The starting design is an antibody Fv directed at RuvA, a Holliday junction branch migration protein from Gammaproteobacteria.

Starting design: VH: DVQLQESGPSLVKPSQTLSLTCSVTGDSVTNERWSWIRKFPGNRLEYMGYVSFSGRARYNPSLKSRISITRDTSKNQYYLDLNSVTTEDTATYYCANGRGDYWGQGTLVTVSA VL: DIVLTQSPATLSVTPGNSVSLSCRASQSIKIYLHWYQQKSHESPRLLIKYASALDSGIPSRFRGRGRGTRFRLSINSVETEDFGMYFCQQVKTRIKTFGGGTKLEIK

Target: MISFIKGVLIEKDPTALLIDVNGIGYEVFVPMTTFYTLGDIDSQVSLYTHFVVREDAQQLYGFKSKVDKKVFQELIKVNGIGARTAIAILSGMDSKTLLHCIENKDYALLATVPGIGKKTAERLVYLYKT

All structures and effects on binding here are a prediction model's presumably reasonable guesses, not measurements. Numbering is sequential along each chain, and binder residues are marked VH or VL.

The Fv surrounds the target's acidic Asp40 and Asp42 with positive charge. VH Arg33 and VL Lys96 form salt bridges to the first, VH Arg58 and VL Arg94 to the second. VH Phe53 lies across the neighbouring strands, while VL Tyr50 rests against helical Phe35 and Tyr36 of the target. Each step alters the template, meaning the best design so far.

## Step 1: VH 58

Does histidine in place of VH Arg58 make a stronger binder than the template, or a weaker one?

Neither; it is predicted to bind about equally, so the template stays. The salt bridge to target Asp42 goes, and histidine only grazes that residue. However, VH Ser52 now settles against Asp42 and VH Phe53 makes a backbone-to-backbone hydrogen bond with it, which may compensate.

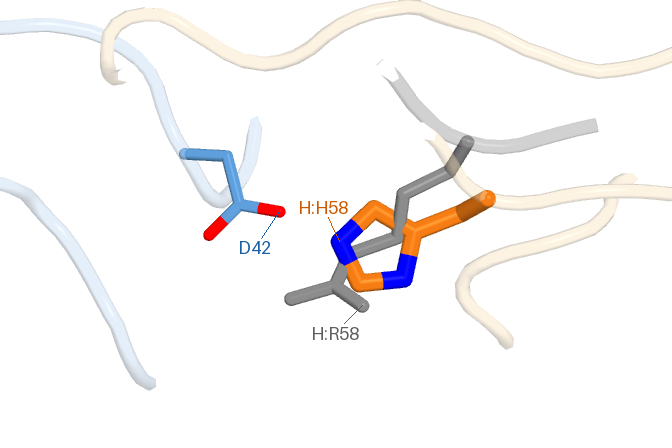
Histidine in place of VH Arg58 near target Asp42, with the old side chain gray, the new one orange and the target blue. The close-ups each come from a single predicted structure, whose polar contacts are dashed; the text follows the consensus of the predictions, so the two can differ.

## Step 2: VH 52 and VL 94

Is there any binding penalty from histidine in place of VH Ser52 with methionine in place of VL Arg94?

Yes, a large one is predicted. In the template, the serine just brushes target Asp42, while the arginine pairs with its charge and leans on target Ile41. The variant cannot be placed reliably on the target, so there are no new contacts to explain the loss.

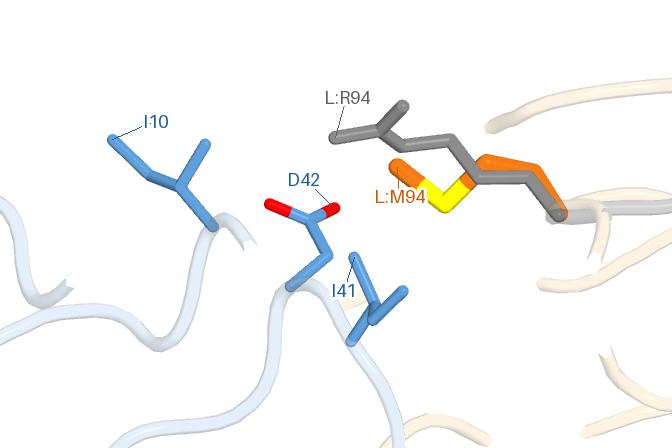
Methionine in place of VL Arg94, with target Ile10, Ile41 and Asp42.

## Step 3: VL 32

Would you expect phenylalanine in place of VL Tyr32 to help the binder engage?

Yes, it is predicted to help, and this variant becomes the template. Removing the hydroxyl costs a hydrogen bond to the backbone of target Lys12, but the ring now packs against Lys12 as well as target Pro14. This spot may suit a nonpolar ring better than a hydroxyl that must shed water to bind.

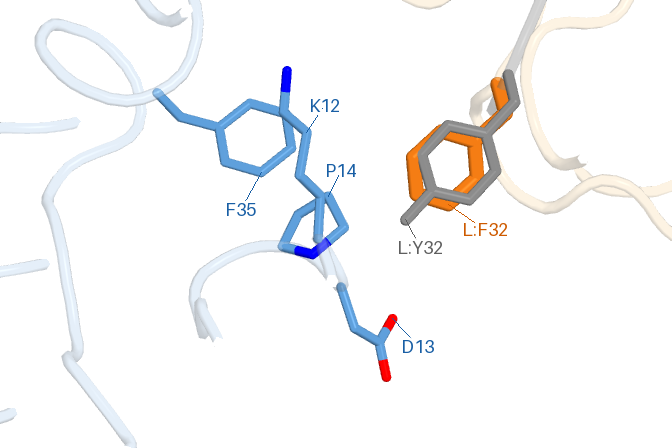
Phenylalanine in place of VL Tyr32, with target Lys12, Asp13, Pro14 and Phe35.

## Step 4: VH 33 and VH 53

With histidine in place of VH Arg33 and leucine in place of VH Phe53, is the binder stronger or weaker?

Weaker, by prediction. Histidine still touches target Asp40 and hydrogen-bonds to the target backbone at Ile41 and now Asp42, but the Asp40 salt bridge and a hydrogen bond to target Ser43 are gone. Leucine covers target Asp42 through Gln44 without reaching Val8. Either change could be responsible.

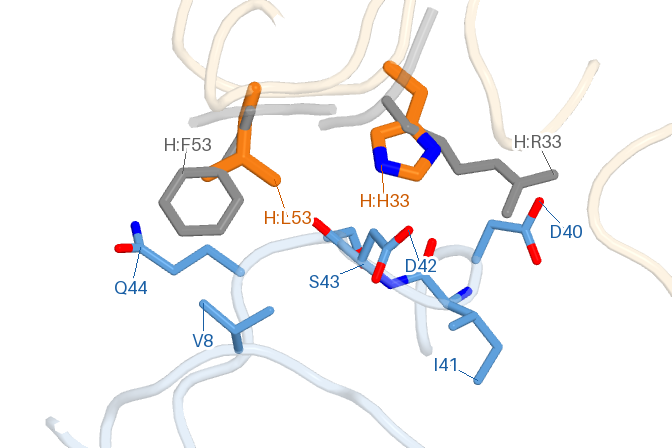
Histidine in place of VH Arg33 and leucine in place of VH Phe53, with target Val8 and Asp40 through Gln44.

## Step 5: VH 53 and VL 50

Does binding pay a price for tyrosine in place of VH Phe53 and tryptophan in place of VL Tyr50?

Yes, a steep one in the model. The new tyrosine keeps the strand packing and adds hydrogen bonds with target Gln44 and the Asp42 backbone. Tryptophan stays on target Phe35 and Tyr36 but loses the hydrogen bond to Lys12. That loss, or the extra bulk, may outweigh the gains, though neither change is tested alone.

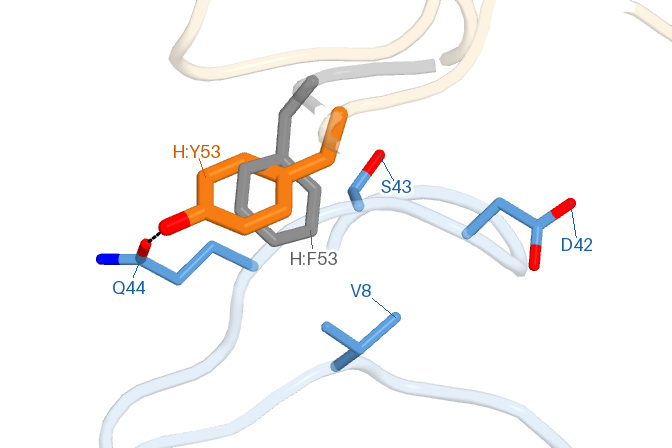
Tyrosine in place of VH Phe53, with target Val8, Asp42, Ser43 and Gln44.

## Step 6: VH 32 and VH 53

Should leucine in place of VH Glu32 and methionine in place of VH Phe53 help engagement?

No, they are expected to hinder it greatly. VH 32 hardly meets target Ser43 before or after. Methionine keeps target Ser43 and Gln44 but misses Val8, as leucine does in step 4. A flat ring may span these strands better, although removing the glutamate's charge could also matter.

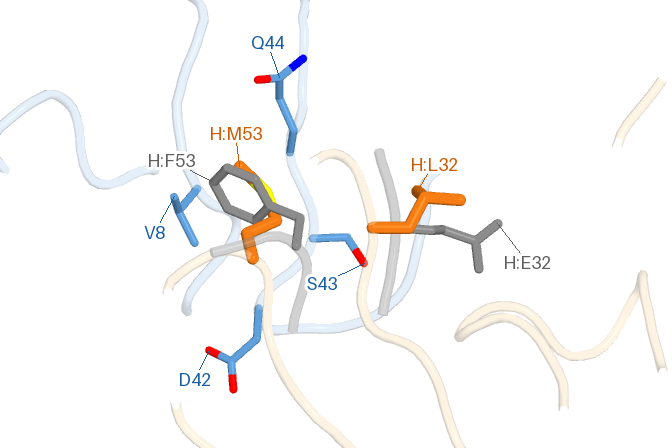
Methionine in place of VH Phe53 and leucine in place of VH Glu32, with target Val8 and Asp42 through Gln44.

## Step 7: VH 32 and VL 50

Which describes the variant with tyrosine in place of VH Glu32 and isoleucine in place of VL Tyr50: stronger or weaker?

It is predicted to be far weaker. The glutamate only skims target Ser43, whereas VL Tyr50 engages target Lys12, Phe35 and Tyr36. That makes the VL change the likelier culprit, but the variant yields no trustworthy bound structure to check this against.

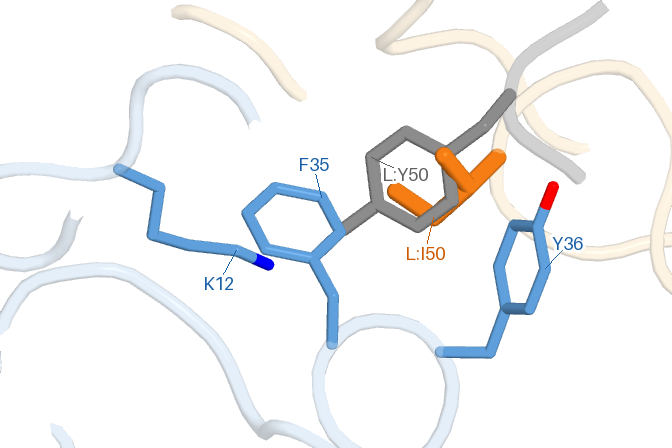
Isoleucine in place of VL Tyr50, with target Lys12, Phe35 and Tyr36.

## Step 8: VH 33 and VH 56

Any binding penalty from asparagine in place of VH Arg33 and lysine in place of VH Arg56?

None; the pair is a predicted bonus, and both changes join the template. Asparagine gives up the links to target Asp40 and Ser43, keeps the hydrogen bond to the Ile41 backbone and rests against Asp42. Lysine forms a salt bridge with Asp42, where its predecessor has no lasting target contact.

VH Ser52 also closes on Asp42, and VH Asn31 pairs backbones with target Gln44. The shorter side chain at VH 33 may let the loops sit closer, but the credit belongs to the pair.

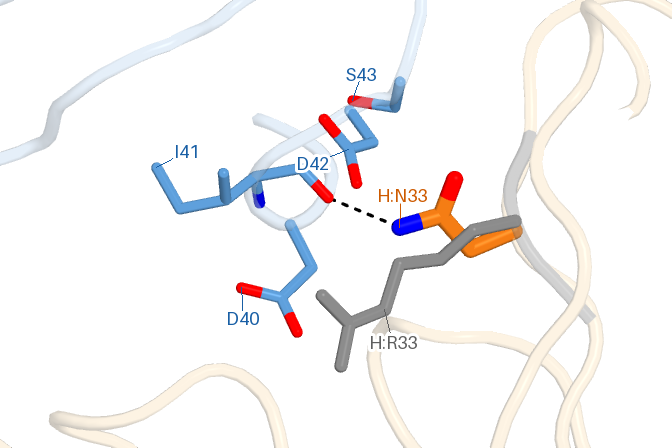
Asparagine in place of VH Arg33, with target Asp40 through Ser43.

## Step 9: VH 52 and VL 50

Would leucine in place of VH Ser52 and arginine in place of VL Tyr50 help the binder engage?

No, modelled engagement suffers badly. Leucine touches target Asp42, as serine does. Arginine keeps target Tyr36 but loses Phe35 and Lys12, whose positive charge may repel it. VH Asn31 and Asn33 also lose their hydrogen bonds to target Gln44 and Ile41, and new Asp42 contacts, including a salt bridge from VH Arg58, apparently cannot compensate.

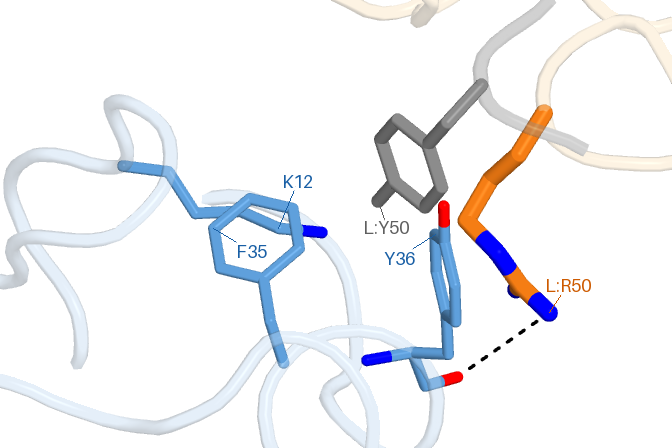
Arginine in place of VL Tyr50, with target Lys12, Phe35 and Tyr36.

## Step 10: VH 58 and VL 94

Is binding stronger or weaker with glutamine in place of VH Arg58 and valine in place of VL Arg94?

Much weaker, as computed. Neither new residue holds a steady contact. The salt bridge from VL 94 to target Asp42 disappears, as does the backbone bond between VH Asn31 and target Gln44. Since VH Arg58 scarcely reaches the target in this template and proves replaceable in step 1, the VL change probably costs more.

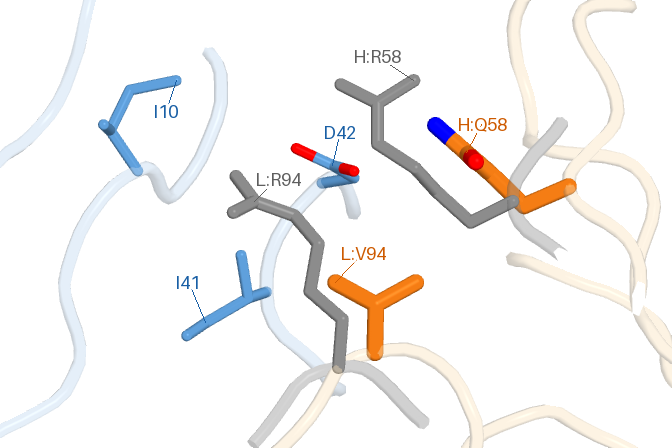
Valine in place of VL Arg94 and glutamine in place of VH Arg58, with target Ile10, Ile41 and Asp42.

## Step 11: VH 99

Does tyrosine in place of VH Arg99 carry a binding penalty?

Yes, a penalty is predicted. Arginine lies against Gly39 in a target loop. Tyrosine trades this for a hydrogen bond to the backbone of target Tyr36, and VH Ser52 loses its packing against target Asp42. A flexible, positive side chain may fit this loop beside the acidic patch better than a rigid ring.

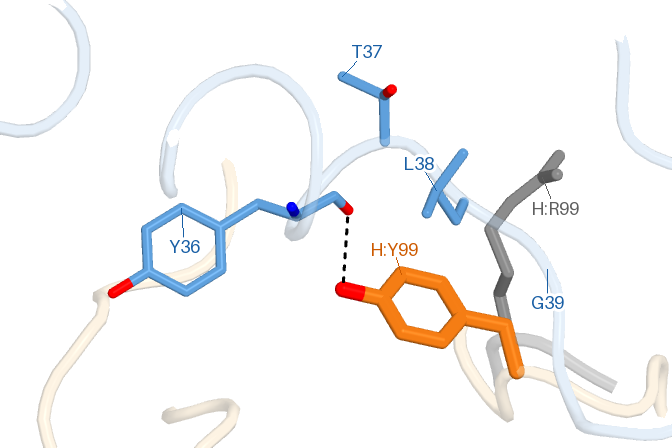
Tyrosine in place of VH Arg99, with target Tyr36 through Gly39.

## Step 12: VH 33

Would you expect histidine in place of VH Asn33 to aid engagement?

No, it is predicted to hinder it. Histidine touches and hydrogen-bonds to target Asp40, abandoning the Ile41 backbone and Asp42. VH Arg58 gains a salt bridge to Asp42, but VH Ser52 no longer packs there. The bulkier ring seems to disturb the close fit that asparagine allows.

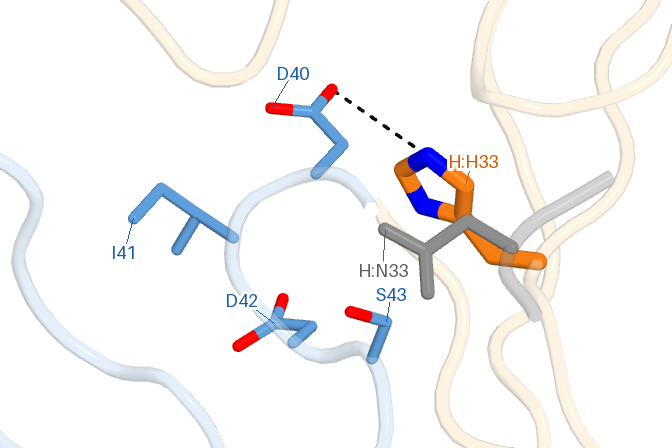
Histidine in place of VH Asn33, with target Asp40 through Ser43.

## Step 13: VH 33 and VL 30

Does histidine in place of VH Asn33, joined by tyrosine in place of VL Lys30, give a stronger or a weaker binder?

A far weaker one, by prediction. Histidine here keeps the bond to the target's Ile41 backbone and touches Asp40, but VH Asn31 loses its backbone bond and VH Ser52 its packing. Tyrosine exchanges a salt bridge with target Asp13 for contact with Pro14. The drop exceeds that for histidine alone, suggesting that the salt bridge matters.

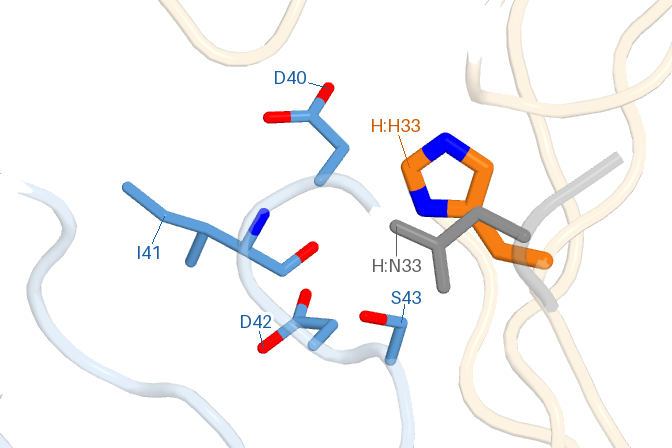
Histidine in place of VH Asn33, shown with target Asp40, Ile41, Asp42 and Ser43.

## Step 14: VH 99 and VL 50

Any cost to binding from glycine in place of VH Arg99 and arginine in place of VL Tyr50?

Yes, a large predicted cost. Glycine loses the contact with target Gly39. Arginine lies against target Tyr36 and bonds to its backbone, but again misses Phe35 and Lys12. VH Asn31, Asn33 and Ser52 also lose contacts while VH Arg58 gains a salt bridge to target Asp42, so the disruption appears to spread beyond the changed sites.

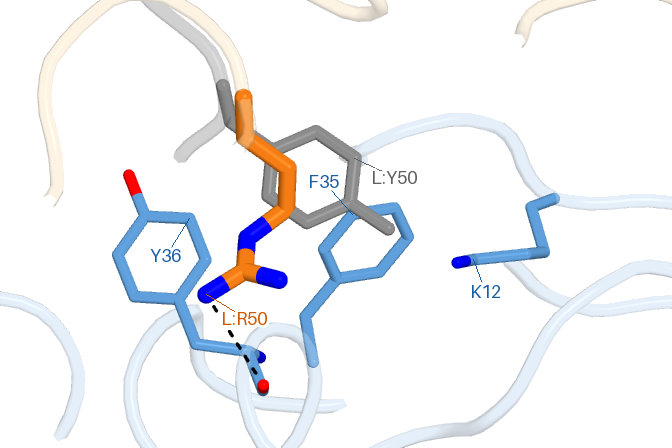
Arginine in place of VL Tyr50, shown with target Lys12, Phe35 and Tyr36.

## The resulting design

The best design comes from step 8, with phenylalanine in place of VL Tyr32, asparagine in place of VH Arg33 and lysine in place of VH Arg56. It is predicted to bind far better than the start, and its interface is modelled with confidence.

Final design: VH: DVQLQESGPSLVKPSQTLSLTCSVTGDSVTNENWSWIRKFPGNRLEYMGYVSFSGKARYNPSLKSRISITRDTSKNQYYLDLNSVTTEDTATYYCANGRGDYWGQGTLVTVSA VL: DIVLTQSPATLSVTPGNSVSLSCRASQSIKIFLHWYQQKSHESPRLLIKYASALDSGIPSRFRGRGRGTRFRLSINSVETEDFGMYFCQQVKTRIKTFGGGTKLEIK

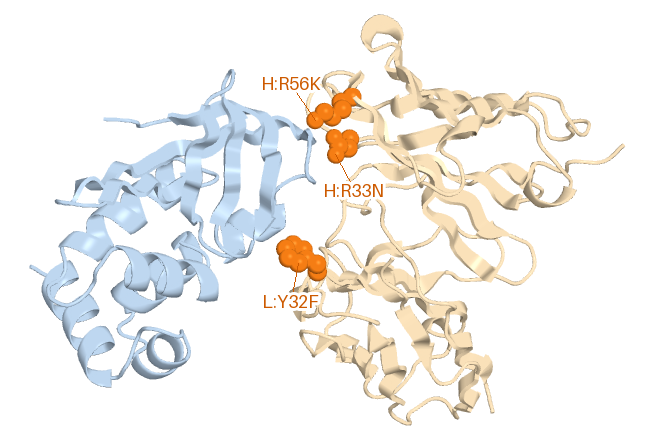
The whole final complex, with the target pale blue, the binder pale orange and the side chains that differ from the start as orange spheres.

## What this target wants

The predictions favor positive side chains facing the target's aspartates: VH Lys56 and VL Arg94 at Asp42, and VL Lys30 at Asp13. VL Lys96 at Asp40 and the hydrogen bond from VH Tyr50 to Asp42 persist too, though neither is tested. Alongside VH Lys56, they favor a compact asparagine at VH 33 that bonds to the target backbone. At VH 99, arginine fares better than tyrosine.

They also favor particular rings: phenylalanine at VL 32 against target Lys12 and Pro14, phenylalanine at VH 53 reaching target Val8, and tyrosine at VL 50 joining target Lys12 to Phe35 and Tyr36. Evidence for the latter two comes only from paired changes.

The predictions argue against replacing VL Tyr50, removing the charge at VL 30 or VL 94, putting histidine at VH 33 and, less certainly, enlarging VH Ser52. An added hydrogen bond or salt bridge is not enough by itself, since several variants gain one and still have weaker predicted binding.